Biochemist: A methionine sits in a loop just past a helix on our target, a pyridoxamine 5'-phosphate oxidase N-terminal domain-containing protein from Campylobacterota.

The target sequence is: MKTLTELLAGFQSVVLGTLGSNGYPFSSYAPFYYDGEEVYIFISNLATHAKNIQSTPRASTLFVEDESKSENIFARKRISLQCDVTSVSREDERFNTIMENFKDKFDAPIVTMLMGMKDFNLYALKPIYGEATFGFGEAYHIGGEKMNTLVIRRGDKGHK

The starting minibinder, 68 residues long, is: SEEIRKYVEENREELKEAFKIFYNFFLEGFGEVDLSYFDDLENLVDIAEDLAPHWDEFMELVEKAKSR

Here is the predicted structure of the unmutated complex.
Amino acid sequence: MKTLTELLAGFQSVVLGTLGSNGYPFSSYAPFYYDGEEVYIFISNLATHAKNIQSTPRASTLFVEDESKSENIFARKRISLQCDVTSVSREDERFNTIMENFKDKFDAPIVTMLMGMKDFNLYALKPIYGEATFGFGEAYHIGGEKMNTLVIRRGDKGHK
Amino acid sequence: SEEIRKYVEENREELKEAFKIFYNFFLEGFGEVDLSYFDDLENLVDIAEDLAPHWDEFMELVEKAKSR
């Protein structure tokens, strides 16, 4: 059984889609940590994508294979999620646990410095819908009780 | 602190530029920063107070970013 944890372990950053106040989607990216249920980003509230999720607390994520590693660009491996966004208060017990994982995944001195900056906030992106594609037209939805398991599309003739 | 505020007041333009460089360095991931934020002295003081425990690391990053 494939899980998002196994698949996302190969990524350090995620491409984000957020909704601007003008009603247009905005593309950005951020370093992330995935705990098996939610994607976490730690970003400055001075940045456009932070302002967007504060205004409209929804985001998409795209995890996509590097172009240079793709044998066929039309079959490029990718995982796309649509997420609800919540902030994780610095007073929340989860904050320190998640940020310790950021230090383990990234440069600990840099992460420690950013944690001391009040404009940086931790956001949890909870998947509510997801699709994944791995070469040769294998198509999956994200499912399971915690929305963290790849589920083969059944009854779908349309590998069209 | 008053010591940090005095330092920021005395070095306002240099710190404004250093903070812009620092934030652009971390936000090269397509997040635009409202640079007018750095026109406010109180915002500069807040950032300086946050960075004070890590000032050497901050300055090192700014110098590295300038060399790109």

How do they meet?

Structural biologist: That methionine, Met117, forms a greasy surface with Met113, covered by the binder's Phe22 and Leu51. A binder loop also runs along the target's Tyr29, Thr48 and Leu46. All structures and outcomes here are computed predictions, plausible but not verified by measurement.

Biochemist: What happens with D34T+D50T+L51I+L61F?

Structural biologist: Predicted affinity falls sharply. In the starting design, binder Asp50 forms a salt bridge with target Lys118, Leu51 covers the methionines, and Asp34 and Leu61 only graze the target. This candidate cannot be placed reliably, so its new contacts are unknown and no single mutation takes the blame.

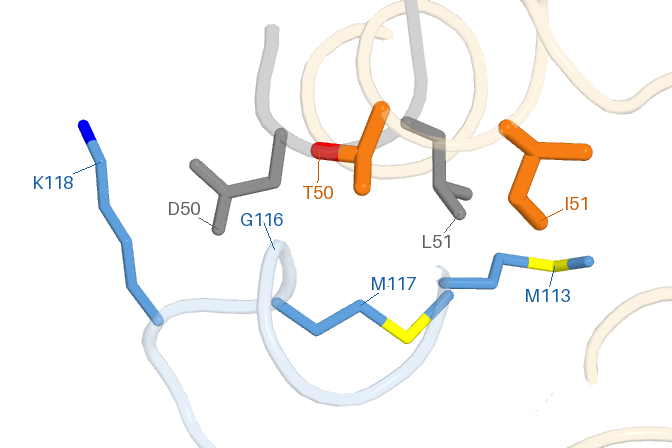
D50T and L51I, with old side chains gray, new ones orange, and target Met113, Gly116, Met117 and Lys118 blue. Only one of the repeated predictions is pictured each time, with dashes for its possible hydrogen bonds; the discussion ignores those that don't recur across predictions.

Biochemist: And Y23N alone, in the first helix?

Structural biologist: It underperforms badly in silico. Binder Tyr23 lies against target Leu46 and Met117 and hydrogen-bonds to Asp119. With asparagine, no dependable binding arrangement emerges. It can form hydrogen bonds, but probably lacks the ring's reach and nonpolar surface.

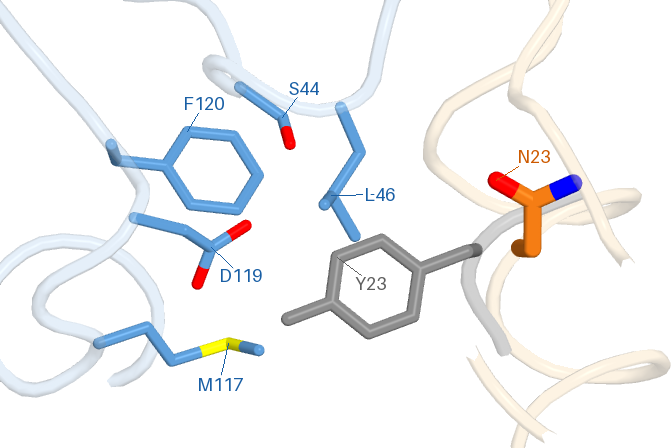
Y23N beside target Ser44, Leu46, Met117, Asp119 and Phe120.

Biochemist: What about Y23S at the same position?

Structural biologist: That is also predicted to weaken binding greatly. Serine makes no lasting target contact, and new packing between binder Glu28 and target Tyr29 doesn't compensate. A hydroxyl without the ring that carries it seems insufficient.

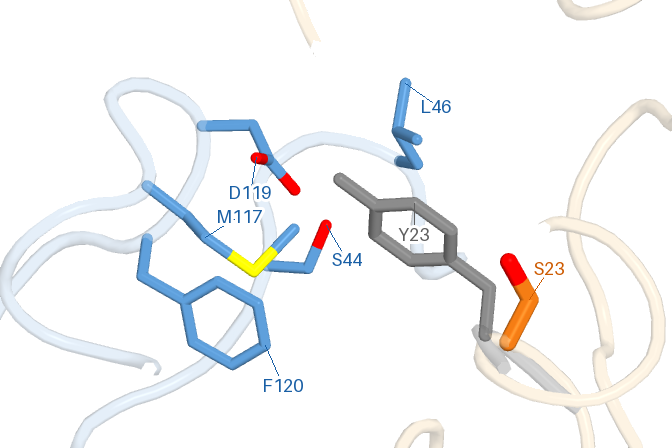
Y23S with target Leu46, Met117 and Asp119 nearby.

Biochemist: How does L51Y fare in the third helix?

Structural biologist: It is expected to hurt. Leucine touches both target methionines, whereas tyrosine keeps only Met117. Some packing appears elsewhere, but binder Tyr23 loses target Met117 and binder Phe26 loses target Ile110, suggesting that the larger ring unsettles its neighbors.

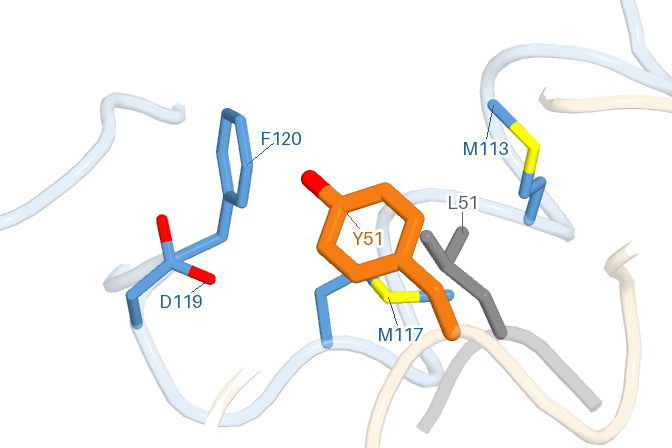
L51Y near target Met113, Met117, Asp119 and Phe120.

Biochemist: Suppose we combine F22H+G29L+V33L+L61A?

Structural biologist: Predicted affinity falls steeply, and the binder has no trustworthy placement. Originally, Phe22 covers the target methionines, Gly29 bonds backbone to backbone with target Tyr29, Val33 rests on target Leu46, and Leu61 is peripheral. Added polarity or a less pliable loop could matter, but these effects can't be separated.

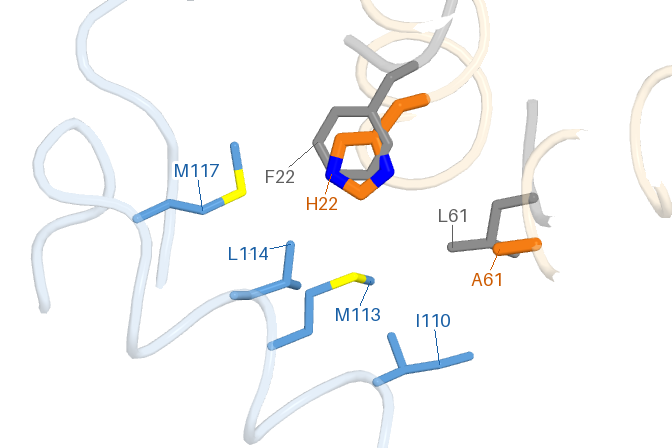
F22H and L61A with target Ile110, Met113, Leu114 and Met117.

Biochemist: What does V33W do in the binder loop?

Structural biologist: It outperforms the start in silico and becomes the current lead. Valine reaches only target Leu46, while tryptophan spreads across Ser44, Leu46 and Ala47. Binder Leu27 also gains contact with target Phe120. The broad ring plausibly buries more of this surface.

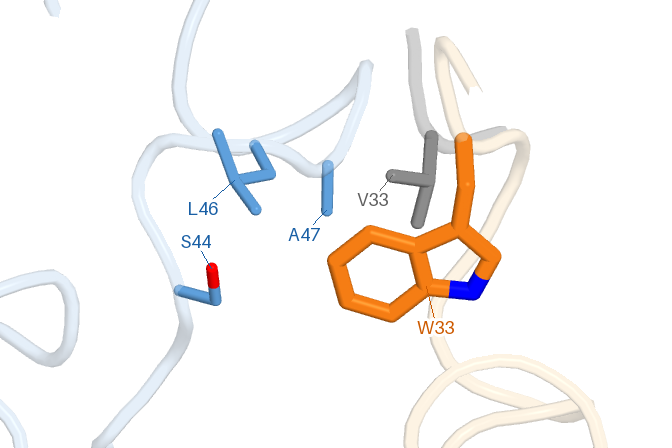
V33W against target Ser44, Leu46 and Ala47.

Biochemist: On that background, how about F30Q+W33F+Y37E+D50E?

Structural biologist: The combination is predicted to weaken binding substantially. Binder position 30 trades packing on target Pro31 for His49, and Phe33 misses target Ser44. Glu37 still touches target Leu46, while Glu50 keeps the hydrogen bond to target Lys118's backbone but loses the salt bridge. A new bridge from binder Asp34 to target Lys51 doesn't rescue it, and any of the mutations could contribute.

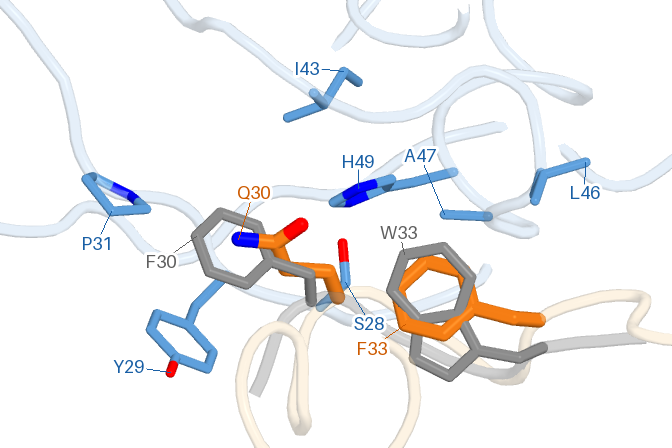
F30Q and W33F among target Tyr29, Pro31, Leu46, Ala47 and His49.

Biochemist: And E57L, in the fourth helix?

Structural biologist: Predicted affinity is essentially unchanged, so the mutation isn't kept. Glutamate only skims target Pro109 and Met113, whereas leucine settles onto both, and binder His54 picks up target Thr112. The chemistry looks suitable, but the extra contacts bring no clear benefit.

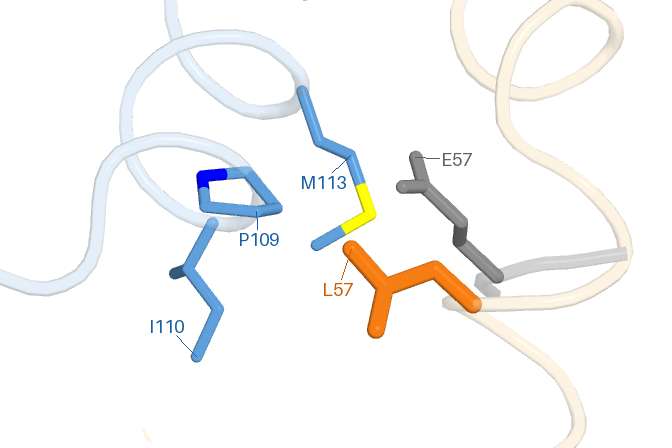
E57L facing target Pro109, Ile110 and Met113.

Biochemist: What comes of F26I+F30A+W33V+E57L?

Structural biologist: Predicted affinity rises, and all four mutations carry forward into the current lead. Binder position 26 shifts from target Ile110 to Leu114, while Leu57 covers target Pro109, Ile110 and Met113. Ala30 gives up target Pro31 but nestles against His49, with a hydrogen bond between their backbones. The restored Val33 only brushes target Leu46.

Backbone bonds also form from binder Gly29 to target Tyr29 and from binder Asp34 to target Leu46. Smaller side chains may let the loop lie closer, though no mutation can be credited individually.

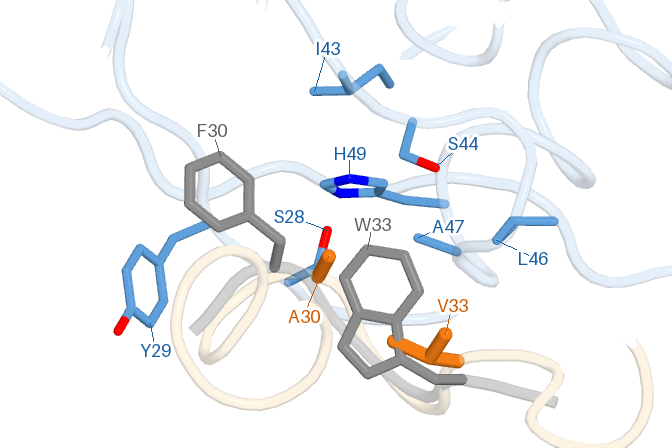
F30A and W33V alongside target Tyr29, Ser44, Leu46, Ala47 and His49.

Biochemist: From there, what about A30T+F38M+L51M+H54V?

Structural biologist: It underperforms the current lead in silico by a wide margin. Thr30 still touches target His49 but loses the backbone bond. Met38 largely leaves target Leu46, Met51 loses target Met113, and Val54 loses target Thr112. The loop gains some contacts, but these scattered losses probably outweigh them.

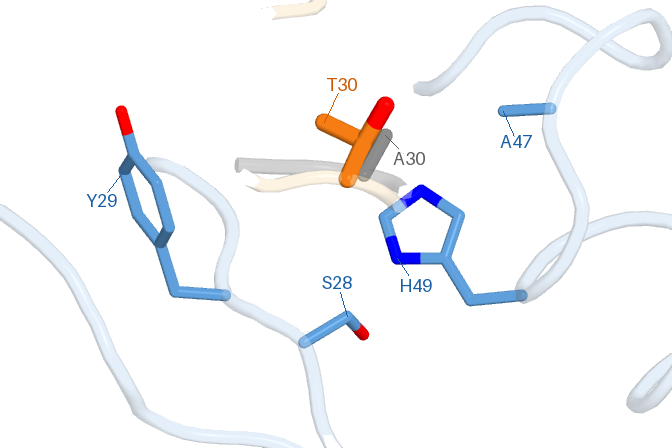
A30T near target Ser28, Tyr29, Ala47 and His49.

Biochemist: How does F58I do in the fourth helix?

Structural biologist: It is expected to hurt considerably. Phenylalanine hardly reaches target Met113 and isoleucine actually makes fuller contact, though binder Leu61 loses target Ile110. The contacts don't readily explain so large an effect. Perhaps the ring supports the binder's own fold.

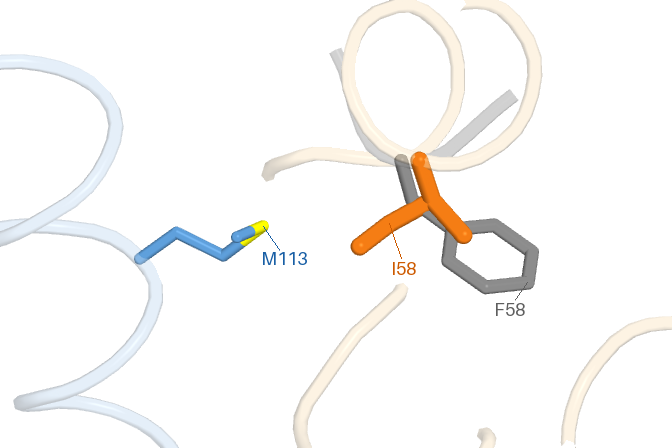
F58I next to target Met113.

Biochemist: And E63D, farther along that helix?

Structural biologist: It performs about the same in silico and isn't adopted. Neither acid has a persistent target contact, although binder Val33 now rests on target Leu46. Shortening a side chain outside the interface while keeping its charge presumably changes little.

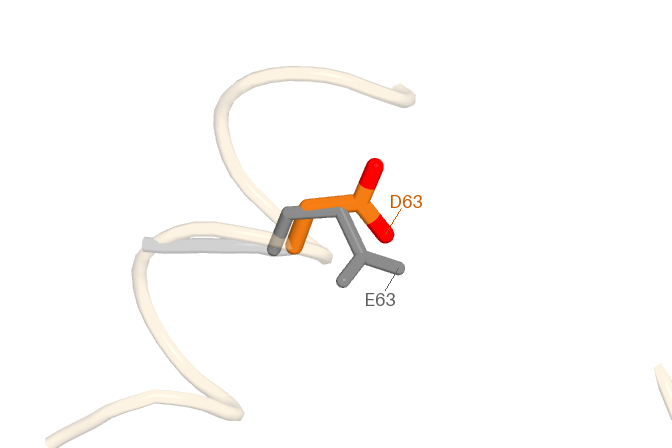
E63D, with no target residue close enough to draw.

Biochemist: What is the effect of D50L in the third helix?

Structural biologist: Predicted affinity falls a long way. Leucine still touches target Met117 and Lys118, but cannot make aspartate's salt bridge to Lys118 or its hydrogen bond to that residue's backbone. Those interactions appear worth more than any relief from the like charge of target Asp119 nearby.

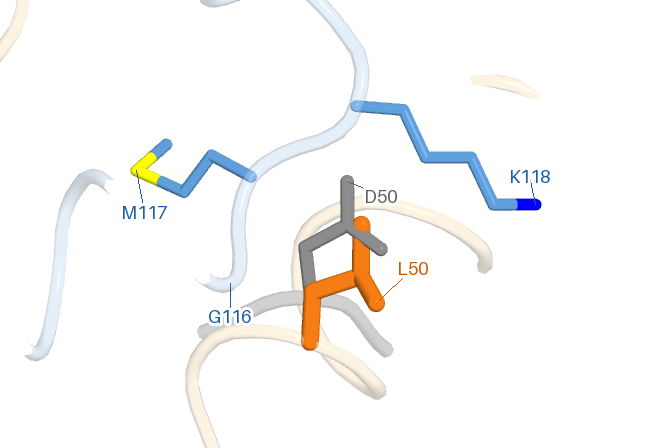
D50L beside target Gly116, Met117 and Lys118.

Biochemist: How about H54N, in the loop after that helix?

Structural biologist: Predicted binding holds level, and the current lead stays. Histidine contacts target Thr112 and Met113, while asparagine retains only Met113. The Thr112 contact therefore seems dispensable.

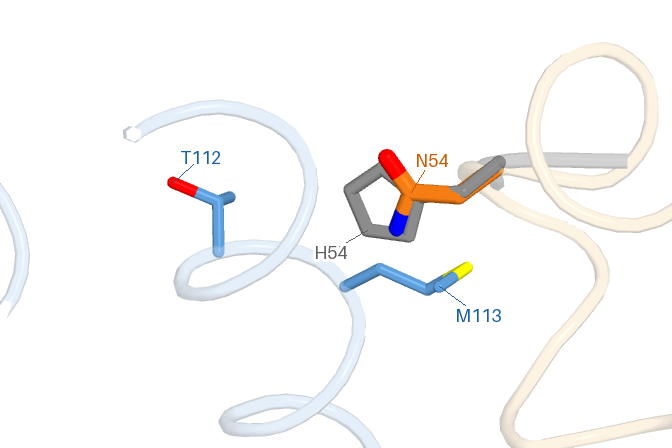
H54N with target Thr112 and Met113.

Biochemist: Back in the first helix, what does F22D do?

Structural biologist: It is predicted to weaken binding severely. Phenylalanine lies across both target methionines, whose flexible, sulfur-containing side chains suit aromatic rings. Aspartate scarcely reaches Met117, and its charge probably suits this greasy surface poorly. Binder Asp34 also loses its backbone bond to target Leu46 and its salt bridge to Lys51.

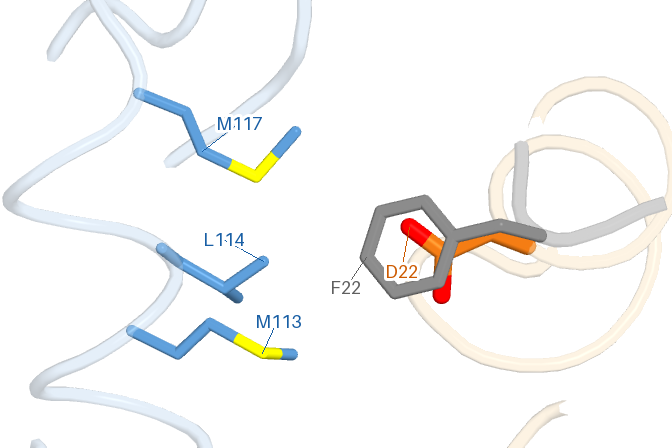
F22D facing target Met113, Leu114 and Met117.

Biochemist: And F22S?

Structural biologist: This candidate underperforms in silico too, though less drastically. Serine holds no steady contact, binder Asp34 loses the same interactions, and binder Glu32 loses its backbone pairing with target Thr48. Together, the two variants suggest that removing the ring is costly and introducing a charge costs more.

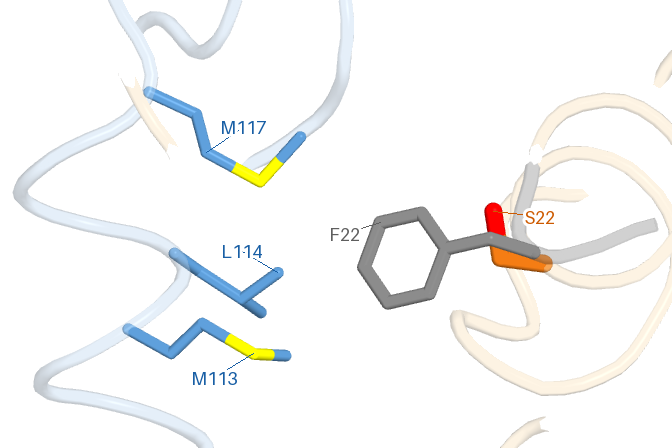
F22S near target Met113, Leu114 and Met117.

Biochemist: What happens with A30W in the loop?

Structural biologist: It is expected to hurt. Tryptophan packs against target Tyr29 and hydrogen-bonds to it, but gives up alanine's packing and backbone bond with target His49. Binder Asp34 again loses its links to target Leu46 and Lys51. The bulk may push the loop out of register.

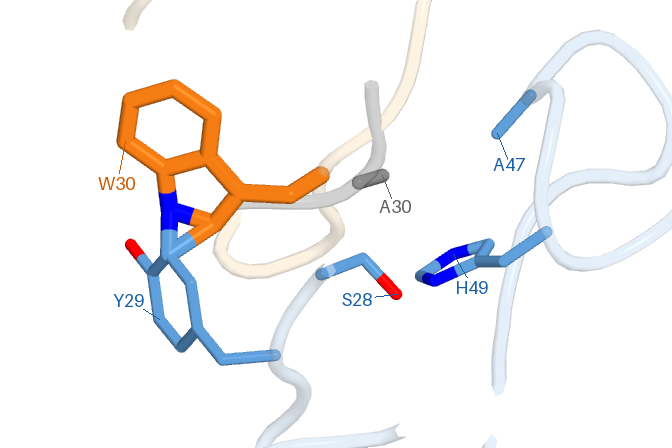
A30W among target Ser28, Tyr29, Ala47 and His49.

Biochemist: How does G29F+E32S+D50Q+L57V compare?

Structural biologist: Predicted affinity falls markedly. Phe29 lies on target Tyr29 and Pro31 but lacks glycine's backbone bond, and Ser32 keeps only part of the hydrogen bonding to target Thr48. Neutral Gln50 retains the bond to target Lys118's backbone without the salt bridge, while Val57 keeps leucine's partners. Binder Asp34 also loses its interactions. Lost polar contacts are a likely cause, but the blame can't be apportioned.

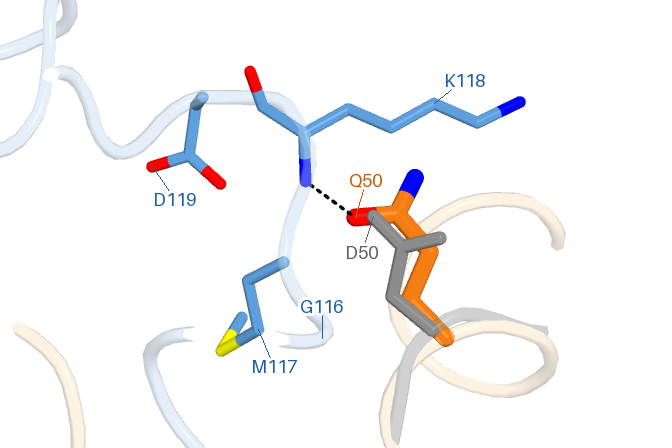
D50Q beside target Gly116, Met117, Lys118 and Asp119.

Biochemist: Which candidate is best overall?

Structural biologist: The one produced by F26I+F30A+W33V+E57L, which far outperforms the start in silico and has a confidently predicted interface. Because position 33 returns to valine, its net change is F26I+F30A+E57L.

Its sequence is: SEEIRKYVEENREELKEAFKIFYNFILEGAGEVDLSYFDDLENLVDIAEDLAPHWDLFMELVEKAKSR

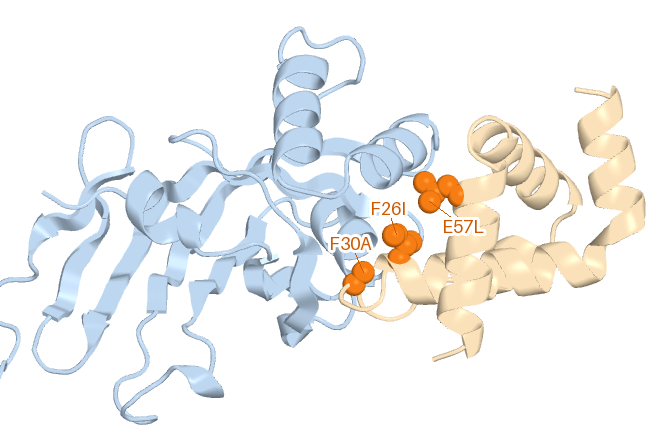
The whole final complex, with the target pale blue, the binder pale orange, and side chains that differ from the start as orange spheres.

Biochemist: So what does this target want from a binder?

Structural biologist: The predictions favor nonpolar cover for target Met113 and Met117, supplied by the binder's aromatic Phe22 and moderately sized Leu51. Beside them, they favor Tyr23, whose ring and hydroxyl can serve target Leu46 and Asp119, and Asp50, a short acid that engages both the charge and the backbone of target Lys118. Binder Ile26 and Leu57 extend the nonpolar cover, though neither shows a benefit in isolation.

They also favor a binder loop whose backbone pairs with target Tyr29, His49, Thr48 and Leu46. In the best design, Gly29, Ala30, Glu32 and Asp34 provide that pairing, with small side chains at 29 and 30. Position 33 can take valine or tryptophan, depending on its neighbors.

The changes to avoid, by these predictions, are small polar or charged replacements for the rings at binder positions 22 and 23, a nonpolar residue at 50, tyrosine at 51 and tryptophan at 30. Phe58 is worth keeping despite its slight contact, while positions 54 and 63 appear to tolerate modest changes.